# Nanobody mutations against a bacterial SnoaL-like domain-containing protein

Target, a bacterial SnoaL-like domain-containing protein: MKYDLKTNKKNAKEFYEMAYMGKPAEAVQRYVGKEYIQHNPDVENGKKGFIKYFEKMHKEFPDKSIDFVRAIAENDLVSLHTHQVWPDEEEYVTMDFFRFDEQGKIVEHWDAIQKIPQTSKSGNPMY

Starting nanobody, numbered sequentially along the chain: EVQLVESGGGVVQPGGSLRLSCVASRIAIRYHSMAWYRQTPGNQRDWLATIGRLGYSAYADSVKGRFTVSRDNAKNTVYLQMNSLRPEDTALYYCRDKSGGYWGQGTLVTVSS

Structure prediction before any mutation:
Amino acid sequence: MKYDLKTNKKNAKEFYEMAYMGKPAEAVQRYVGKEYIQHNPDVENGKKGFIKYFEKMHKEFPDKSIDFVRAIAENDLVSLHTHQVWPDEEEYVTMDFFRFDEQGKIVEHWDAIQKIPQTSKSGNPMY
Amino acid sequence: EVQLVESGGGVVQPGGSLRLSCVASRIAIRYHSMAWYRQTPGNQRDWLATIGRLGYSAYADSVKGRFTVSRDNAKNTVYLQMNSLRPEDTALYYCRDKSGGYWGQGTLVTVSS
């Protein structure tokens, strides 16, 4: 197969957990390919932009966690559904896409991020 | 009802070691981020360490190099190994299931000569 979907899903989760736990430079070294094309408007493009953003975030908010609720893979894409818990009981859901090259390395990222509101009309959690 | 039960607290001399345990029931922690906090009277709970479901961990600067968080998913248990203890480490230590939002009742650690 051109893309190993099981390994790509595993690597996307390990990449993201490692970065969120304060090791973004190591995460990039281990899991990212020739480039990192970033579509989050709050993050500078490229590997250095990713590292800068996550190092700043960890310095300011070291008490945070990311859990992987769902992971789906098809072709060169992995989609992650994450639940994040931040200081002062702030919680977020993200929907992420990671594109992989043929060597199984991450090369591109998109996301949408939503703060979990206090109430839900459906009565169901976002995760 | 979900419960987190901490144990392993006690009285220890400065420079000593303790290992805290947190056993979870009615949830499987395999999929959860777990954390340790401590609290002294009159103060907010201080975050100490978090361990993700994949085993990556982060530490507060005050304990980095002295404390180690680990997990044993088969025993549904999280540990905090505390080395080189100091009098300022005296506190009530709490385990937290960050993913589920649950707290334990705490275990007391006293570091005194």
């Amino acid at each position: 197969m051109k893309y190993d979907l099981k390994t790509n899903k595993k690597n996307a989760k390990e990449f993201y957990e490692m970065a969120y736990m304060g090791k973004p430079a190591e995460a990039v070294q281990r899991y990212v390919g020739k480039e990192y094309i970033q579509h989050n408007p709050d993050v500078e493009n490229g590997k250095k932009g990713f590292i800068k953003y996550f190092e700043k975030m960890h310095k300011e908010f070291p008490d945070k966690s990311i859990d992987f609720v769902r992971a789906i893979a098809e072709n060169d894409l992995v989609s992650l559904h994450t639940h994040q818990v931040w200081p002062d009981e702030e919680e977020y859901v993200t929907m992420d896409f990671f594109r992989f090259d043929e060597q199984g390395k991450i090369v591109e990222h998109w996301d949408a991020i939503q703060k979990i509101p206090q109430t839900s009309k459906s009565g169901n959690p976002m995760y | 009802e979900v419960q987190l039960v901490e144990s392993g607290g006690g009285v220890v001399q400065p420079g000593g070691s303790l290992r805290l345990s947190c056993v979870a029931s009615r949830i499987a922690i395999r999929y959860h981020s777990m954390a340790w906090y401590r609290q002294t009277p009159g103060n907010q709970r201080d975050w100490l360490a978090t361990i993700g479901r994949l085993g990556y961990s982060a530490y507060a600067d005050s304990v980095k190099g002295r404390f180690t968080v680990s997990r044993d998913n088969a025993k549904n248990t999280v540990y905090l190994q505390m080395n080189s203890l100091r009098p300022e480490d005296t506190a009530l230590y709490y385990c937290r299931d960050k993913s589920g939002g649950y707290w334990g009742q705490g275990t007391l650690v006293t570091v005194s000569s």

All structures and binding effects described here were predicted by computation, and none was measured in an experiment.

## CDR2 and the CDR3 contacts with the target's strands

The first mutant, S57K in CDR2, was predicted to destabilize the complex relative to the starting design, which remained the template (the best design so far). Binder Ser57 had only grazed target Met21 and Lys23, and the lysine grazed Met21 alone. Elsewhere, binder Arg53 no longer lay near the like charge of target Lys13. These small changes did not explain the result.

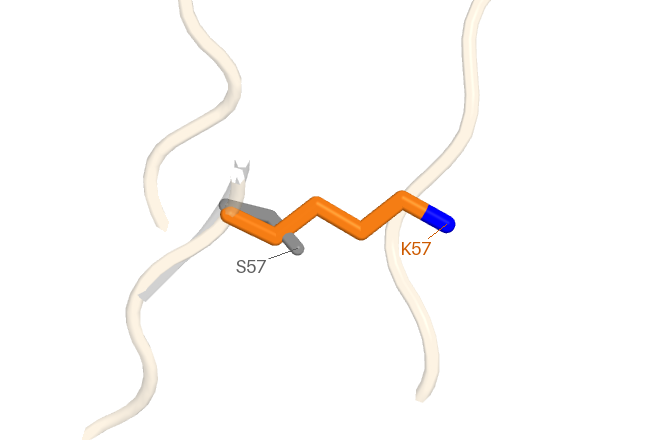
Close-up of S57K, with the old side chain in gray and the new one in orange; target residues, otherwise blue, are too distant to be drawn. Throughout, dashed lines are the polar contacts of just the one model drawn; a bond that most other predictions lack is treated as absent in the text.

A large destabilization was predicted for T50L+S99R, and neither mutation was kept. In CDR2, Leu50 retained the threonine's packing against target Met21 and also reached Ser65. In CDR3, Arg99 rested against target Asp67 without the hydrogen bond that serine had made, while framework Tyr37 lost its packing against target Asp63. The larger side chains may have crowded the interface, but their effects could not be separated.

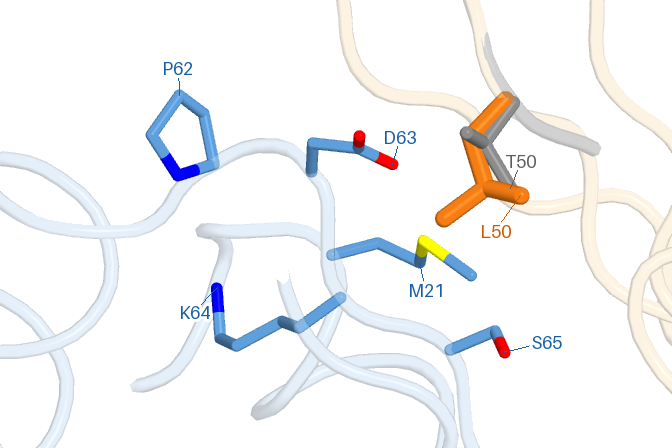
T50L beside target Met21, Pro62, Asp63, Lys64 and Ser65.

R96D, in CDR3, was predicted to destabilize the complex severely and was dropped. Binder Arg96 had formed a salt bridge with target Glu89, whereas the mutant could not be placed reliably on the target. Reversing the charge probably turned an attraction into a repulsion between carboxylates.

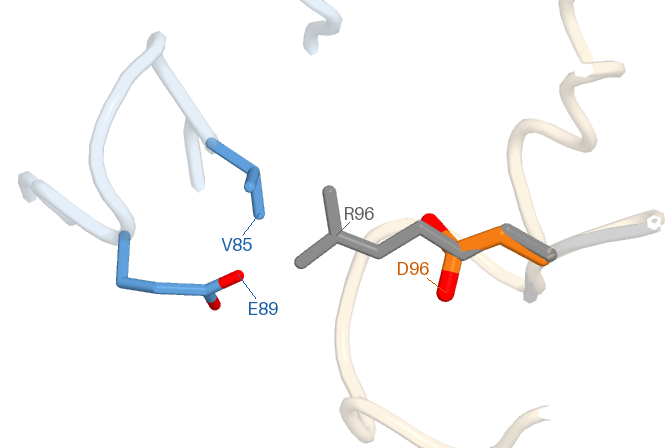
R96D laid onto the template's pose, with target Val85 and Glu89.

With Y56I, in CDR2, predicted stability was about unchanged, and the template kept its tyrosine. Binder Tyr56 had lain against target Glu14, Glu17, Met18 and Met21, along a helix. Isoleucine gave up Glu14 but preserved the remaining packing and the backbone hydrogen bond to Glu17, suggesting that a smaller hydrophobic side chain could do much of the ring's work.

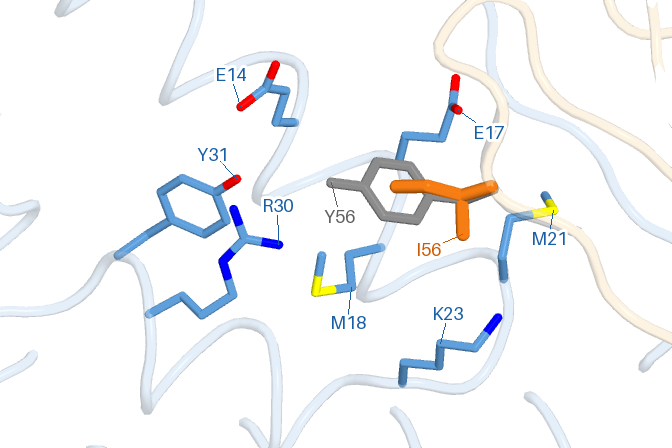
Y56I with target Glu14, Glu17, Met18, Met21, Lys23, Arg30 and Tyr31.

## CDR1 and the CDR2 turn near target Glu17

The CDR1 mutant S33H was predicted to destabilize the complex greatly and was set aside. Binder Ser33 had hydrogen-bonded to target Asp67 through both its backbone and its side chain. No dependable binding arrangement emerged with histidine, whose ring probably could not reproduce the short reach of the serine hydroxyl.

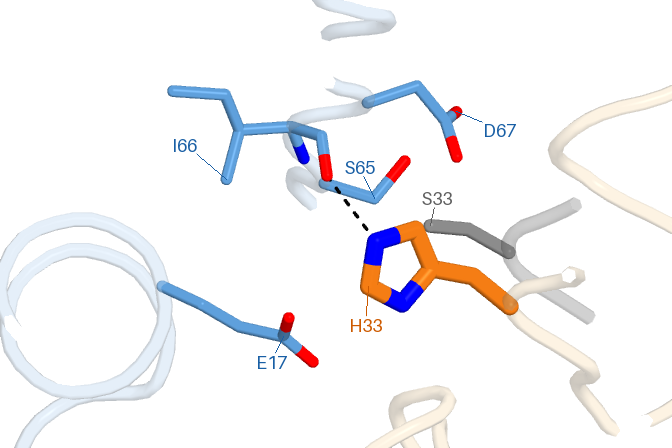
S33H with target Glu17, Ser65, Ile66 and Asp67.

R30S+L54M was predicted to stabilize the complex and became the template. Binder position 30, in CDR1, had no persistent contact with the target as either arginine or serine. In CDR2, Met54 packed against target Lys13, Glu14 and Glu17 and made a backbone hydrogen bond to Glu17, just as leucine had. Nearby, binder Tyr56 gained a hydrogen bond to target Tyr31. The flexible methionine may have let the loop settle better, but neither mutation was tested alone, so the gain could be credited only to the pair.

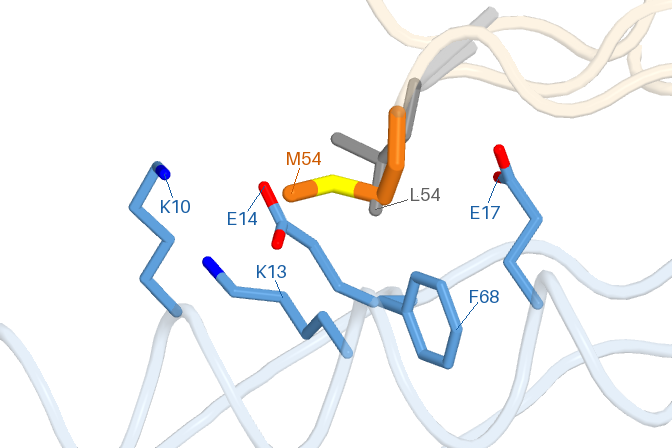
L54M with target Lys10, Lys13, Glu14, Glu17 and Phe68.

On this new template, the prediction for S33Y was a destabilized complex, so serine stayed. Binder Ser33 had been hydrogen-bonded to target Asp67 and the backbone of Ile66. Tyrosine instead bonded to target Glu17 and packed against Glu17, Met21, Ser65 and Ile66. Its surroundings shifted too: binder Trp47 and Thr50 gained hydrogen bonds to target Asp63, while binder Tyr37 and Thr50 lost their packing against target Asp63 and Met21, respectively. The new contacts apparently did not make up for those that serine had supported.

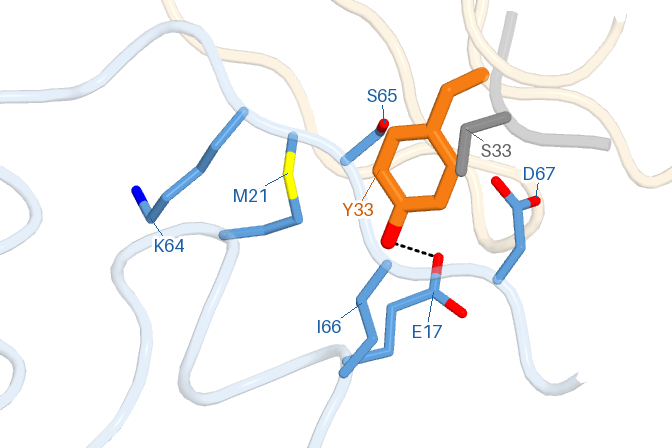
S33Y with target Glu17, Met21 and Lys64 through Asp67.

## CDR3 and the helix-facing side of CDR2

K98M made no appreciable difference to predicted stability and was not carried forward. In CDR3, methionine preserved the lysine's packing against target Ser65 and Val85 but could not form its salt bridge with Asp63. Binder Tyr37 also lost its hydrogen bond and packing with that aspartate. The nonpolar stem of Lys98 may therefore have mattered more than its charge.

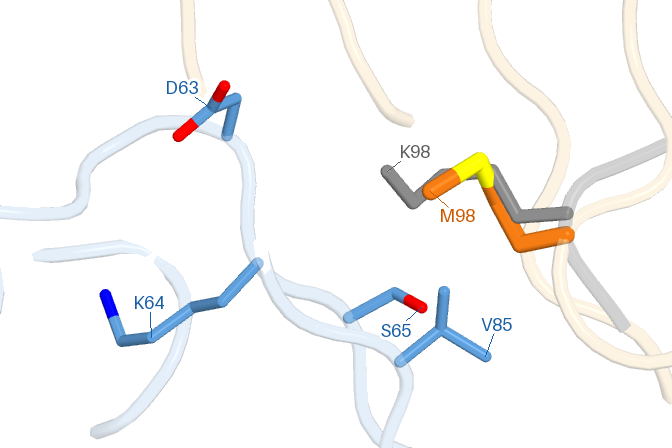
K98M with target Asp63, Lys64, Ser65 and Val85.

For Y56R, the prediction was a sharp destabilization, and the template stood. Binder Tyr56 had covered the target helix from Glu14 to Met21 and, in this template, hydrogen-bonded to the target's Arg30 and Tyr31. The mutant had no well-defined placement. Despite the nearby glutamates, a charged group probably suited the surface of target Met18 and Met21 poorly.

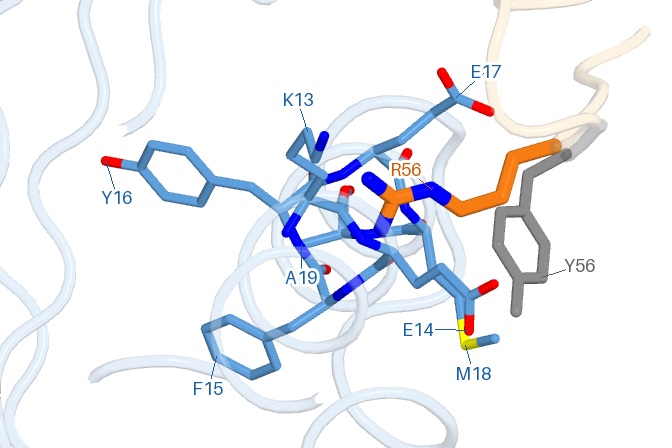
Y56R laid onto the template's pose, with target residues Lys13 through Ala19.

S99G was predicted to stabilize the complex, and it joined R30S+L54M in the template. Binder Ser99 had hydrogen-bonded to target Asp67, whereas glycine only brushed Asp67 and His83. Binder Arg53 also lost its hydrogen bond to the backbone of target Phe68, so the contacts did not account for the gain. Glycine may have relieved crowding or allowed CDR3 a more comfortable backbone shape.

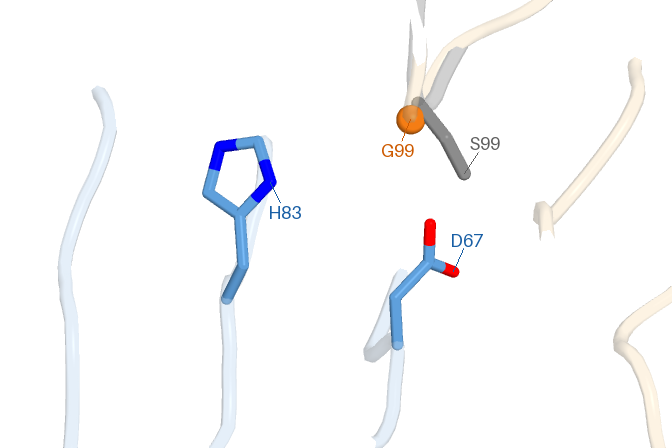
S99G with target Asp67 and His83.

At the same position, G99L was predicted to destabilize the complex strongly, and glycine was retained. Leucine packed against target Asp67 and His83, which glycine had hardly reached, and binder Arg53 regained its bond to the target Phe68 backbone. Added contact thus brought no predicted benefit. A bulky nonpolar group may have strained the loop or shielded the Asp67 carboxylate from water.

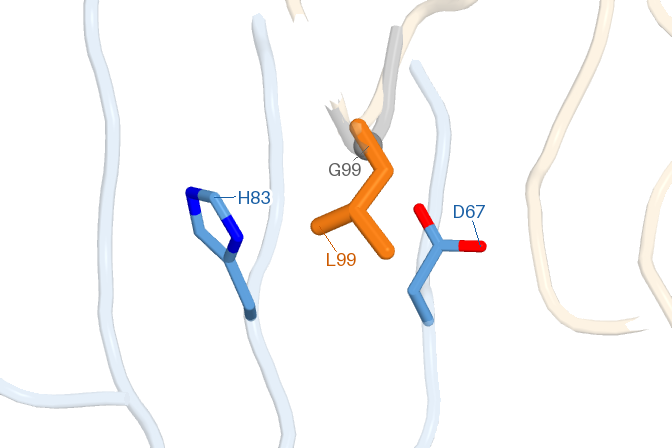
G99L with target Asp67 and His83.

## CDR2 along target Lys13 to Met21

A stabilized complex was predicted for R53Q, which was added to the template. Binder Arg53 had held its positive charge close to target Lys13. Glutamine removed that pairing, kept the backbone hydrogen bond to target Glu17, packed against Asp67 and Phe68, and hydrogen-bonded to the Phe68 backbone. The neutral amide probably helped by supplying a polar partner without the repulsion.

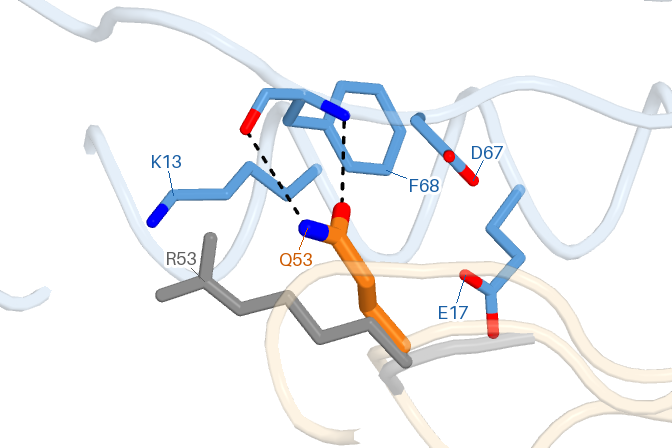
R53Q with target Lys13, Glu17, Asp67 and Phe68.

Y56D was predicted to destabilize the complex by a wide margin and was discarded. Where binder Tyr56 had offered broad packing and hydrogen bonds, the aspartate mutant yielded no trustworthy bound structure. Its short side chain would cover little of the target methionines and bring negative charge near target Glu14 and Glu17. Together with Y56R, this suggested that the site tolerated neither charge.

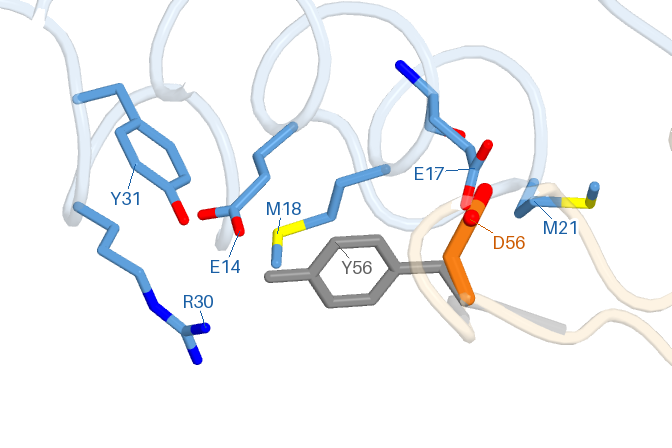
Y56D laid onto the template's pose, with target Glu14, Glu17, Met18, Met21, Arg30 and Tyr31.

T50V was predicted to be roughly neutral, and threonine remained in the template. Both side chains packed against target Met21. Valine has nearly the shape of threonine with a methyl in place of the hydroxyl, so a compact fit seemed to matter more here than polarity.

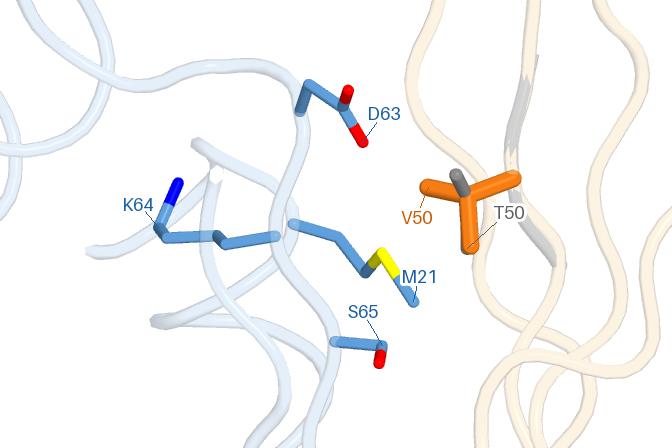
T50V with target Met21, Asp63, Lys64 and Ser65.

The double mutant Y56F+S57A left predicted stability about where it was and was not adopted. Binder Phe56 kept the packing along the target helix and the backbone bond to Glu17, but lost the hydrogen bonds to target Arg30 and Tyr31. Binder Ser57 had by now made a backbone hydrogen bond to target Lys23, whereas alanine merely skimmed Met21. Unless the mutations offset each other, the lost bonds appeared to contribute little.

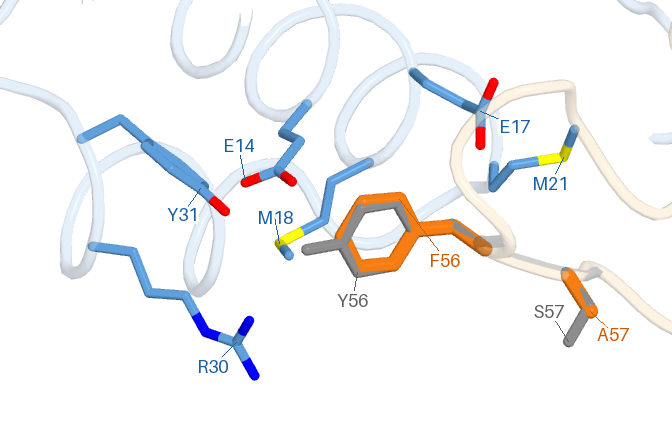
Y56F+S57A with target Glu14, Glu17, Met18, Met21, Arg30 and Tyr31.

I51V+Y56I was predicted neither to stabilize nor to destabilize the complex noticeably, so the template was unchanged. Binder position 51 made only glancing contact with target Met21 before and after. Ile56 lacked tyrosine's bonds to target Arg30 and Tyr31 but maintained the backbone bond to Glu17 and the packing against Glu14, Glu17, Met18 and Met21. As with Y56I alone, hydrophobic coverage seemed to be sufficient.

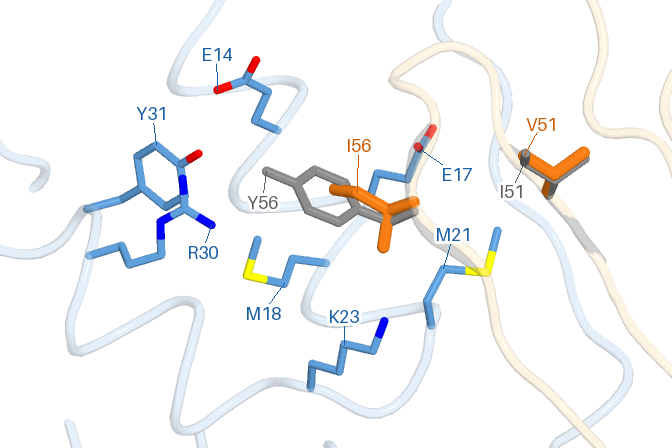
I51V+Y56I with target Glu14, Glu17, Met18, Met21, Lys23, Arg30 and Tyr31.

## The whole interface

The best design carried R30S+R53Q+L54M+S99G. Together, these mutations were predicted to stabilize the complex greatly relative to the starting nanobody, and the interface was modelled with confidence.

Final nanobody: EVQLVESGGGVVQPGGSLRLSCVASRIAISYHSMAWYRQTPGNQRDWLATIGQMGYSAYADSVKGRFTVSRDNAKNTVYLQMNSLRPEDTALYYCRDKGGGYWGQGTLVTVSS

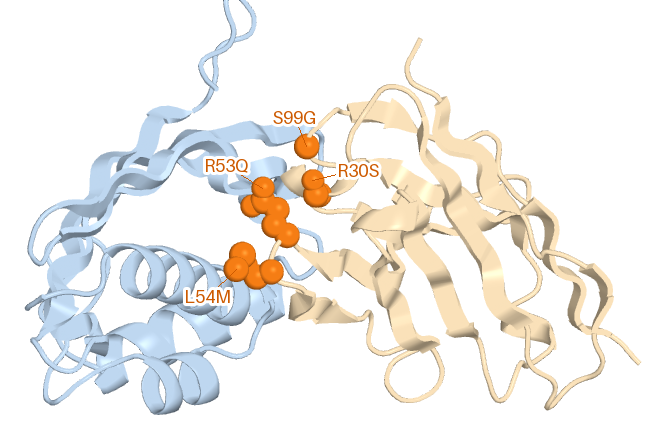
The whole final complex, with the target in pale blue, the binder in pale orange and the side chains that differ from the start as orange spheres.

The predictions favored a binder that laid CDR2 along the target helix, with the backbone of binder positions 53 to 56 hydrogen-bonded to target Glu17. Position 56 called for an uncharged side chain with a sizeable hydrophobic surface, and tyrosine, phenylalanine and isoleucine all served. Neutral glutamine was preferred to arginine at position 53, beside target Lys13, and compact threonine or valine suited position 50, against target Met21. Binder Met54 was favored together with Ser30, although their separate contributions were unknown.

Against the target's strands, the predictions favored binder Ser33 for bonding to target Ile66 and Asp67, binder Arg96 for pairing with target Glu89, and glycine at binder position 99. Position 98 accepted the long side chain of either lysine or methionine, while framework Tyr37 and Trp47, which were never mutated, covered the target loop around Asp63. The changes to avoid, as predicted, were a charge at binder position 56, a ring at 33, an acid at 96, lysine at 57 and bulk at 99.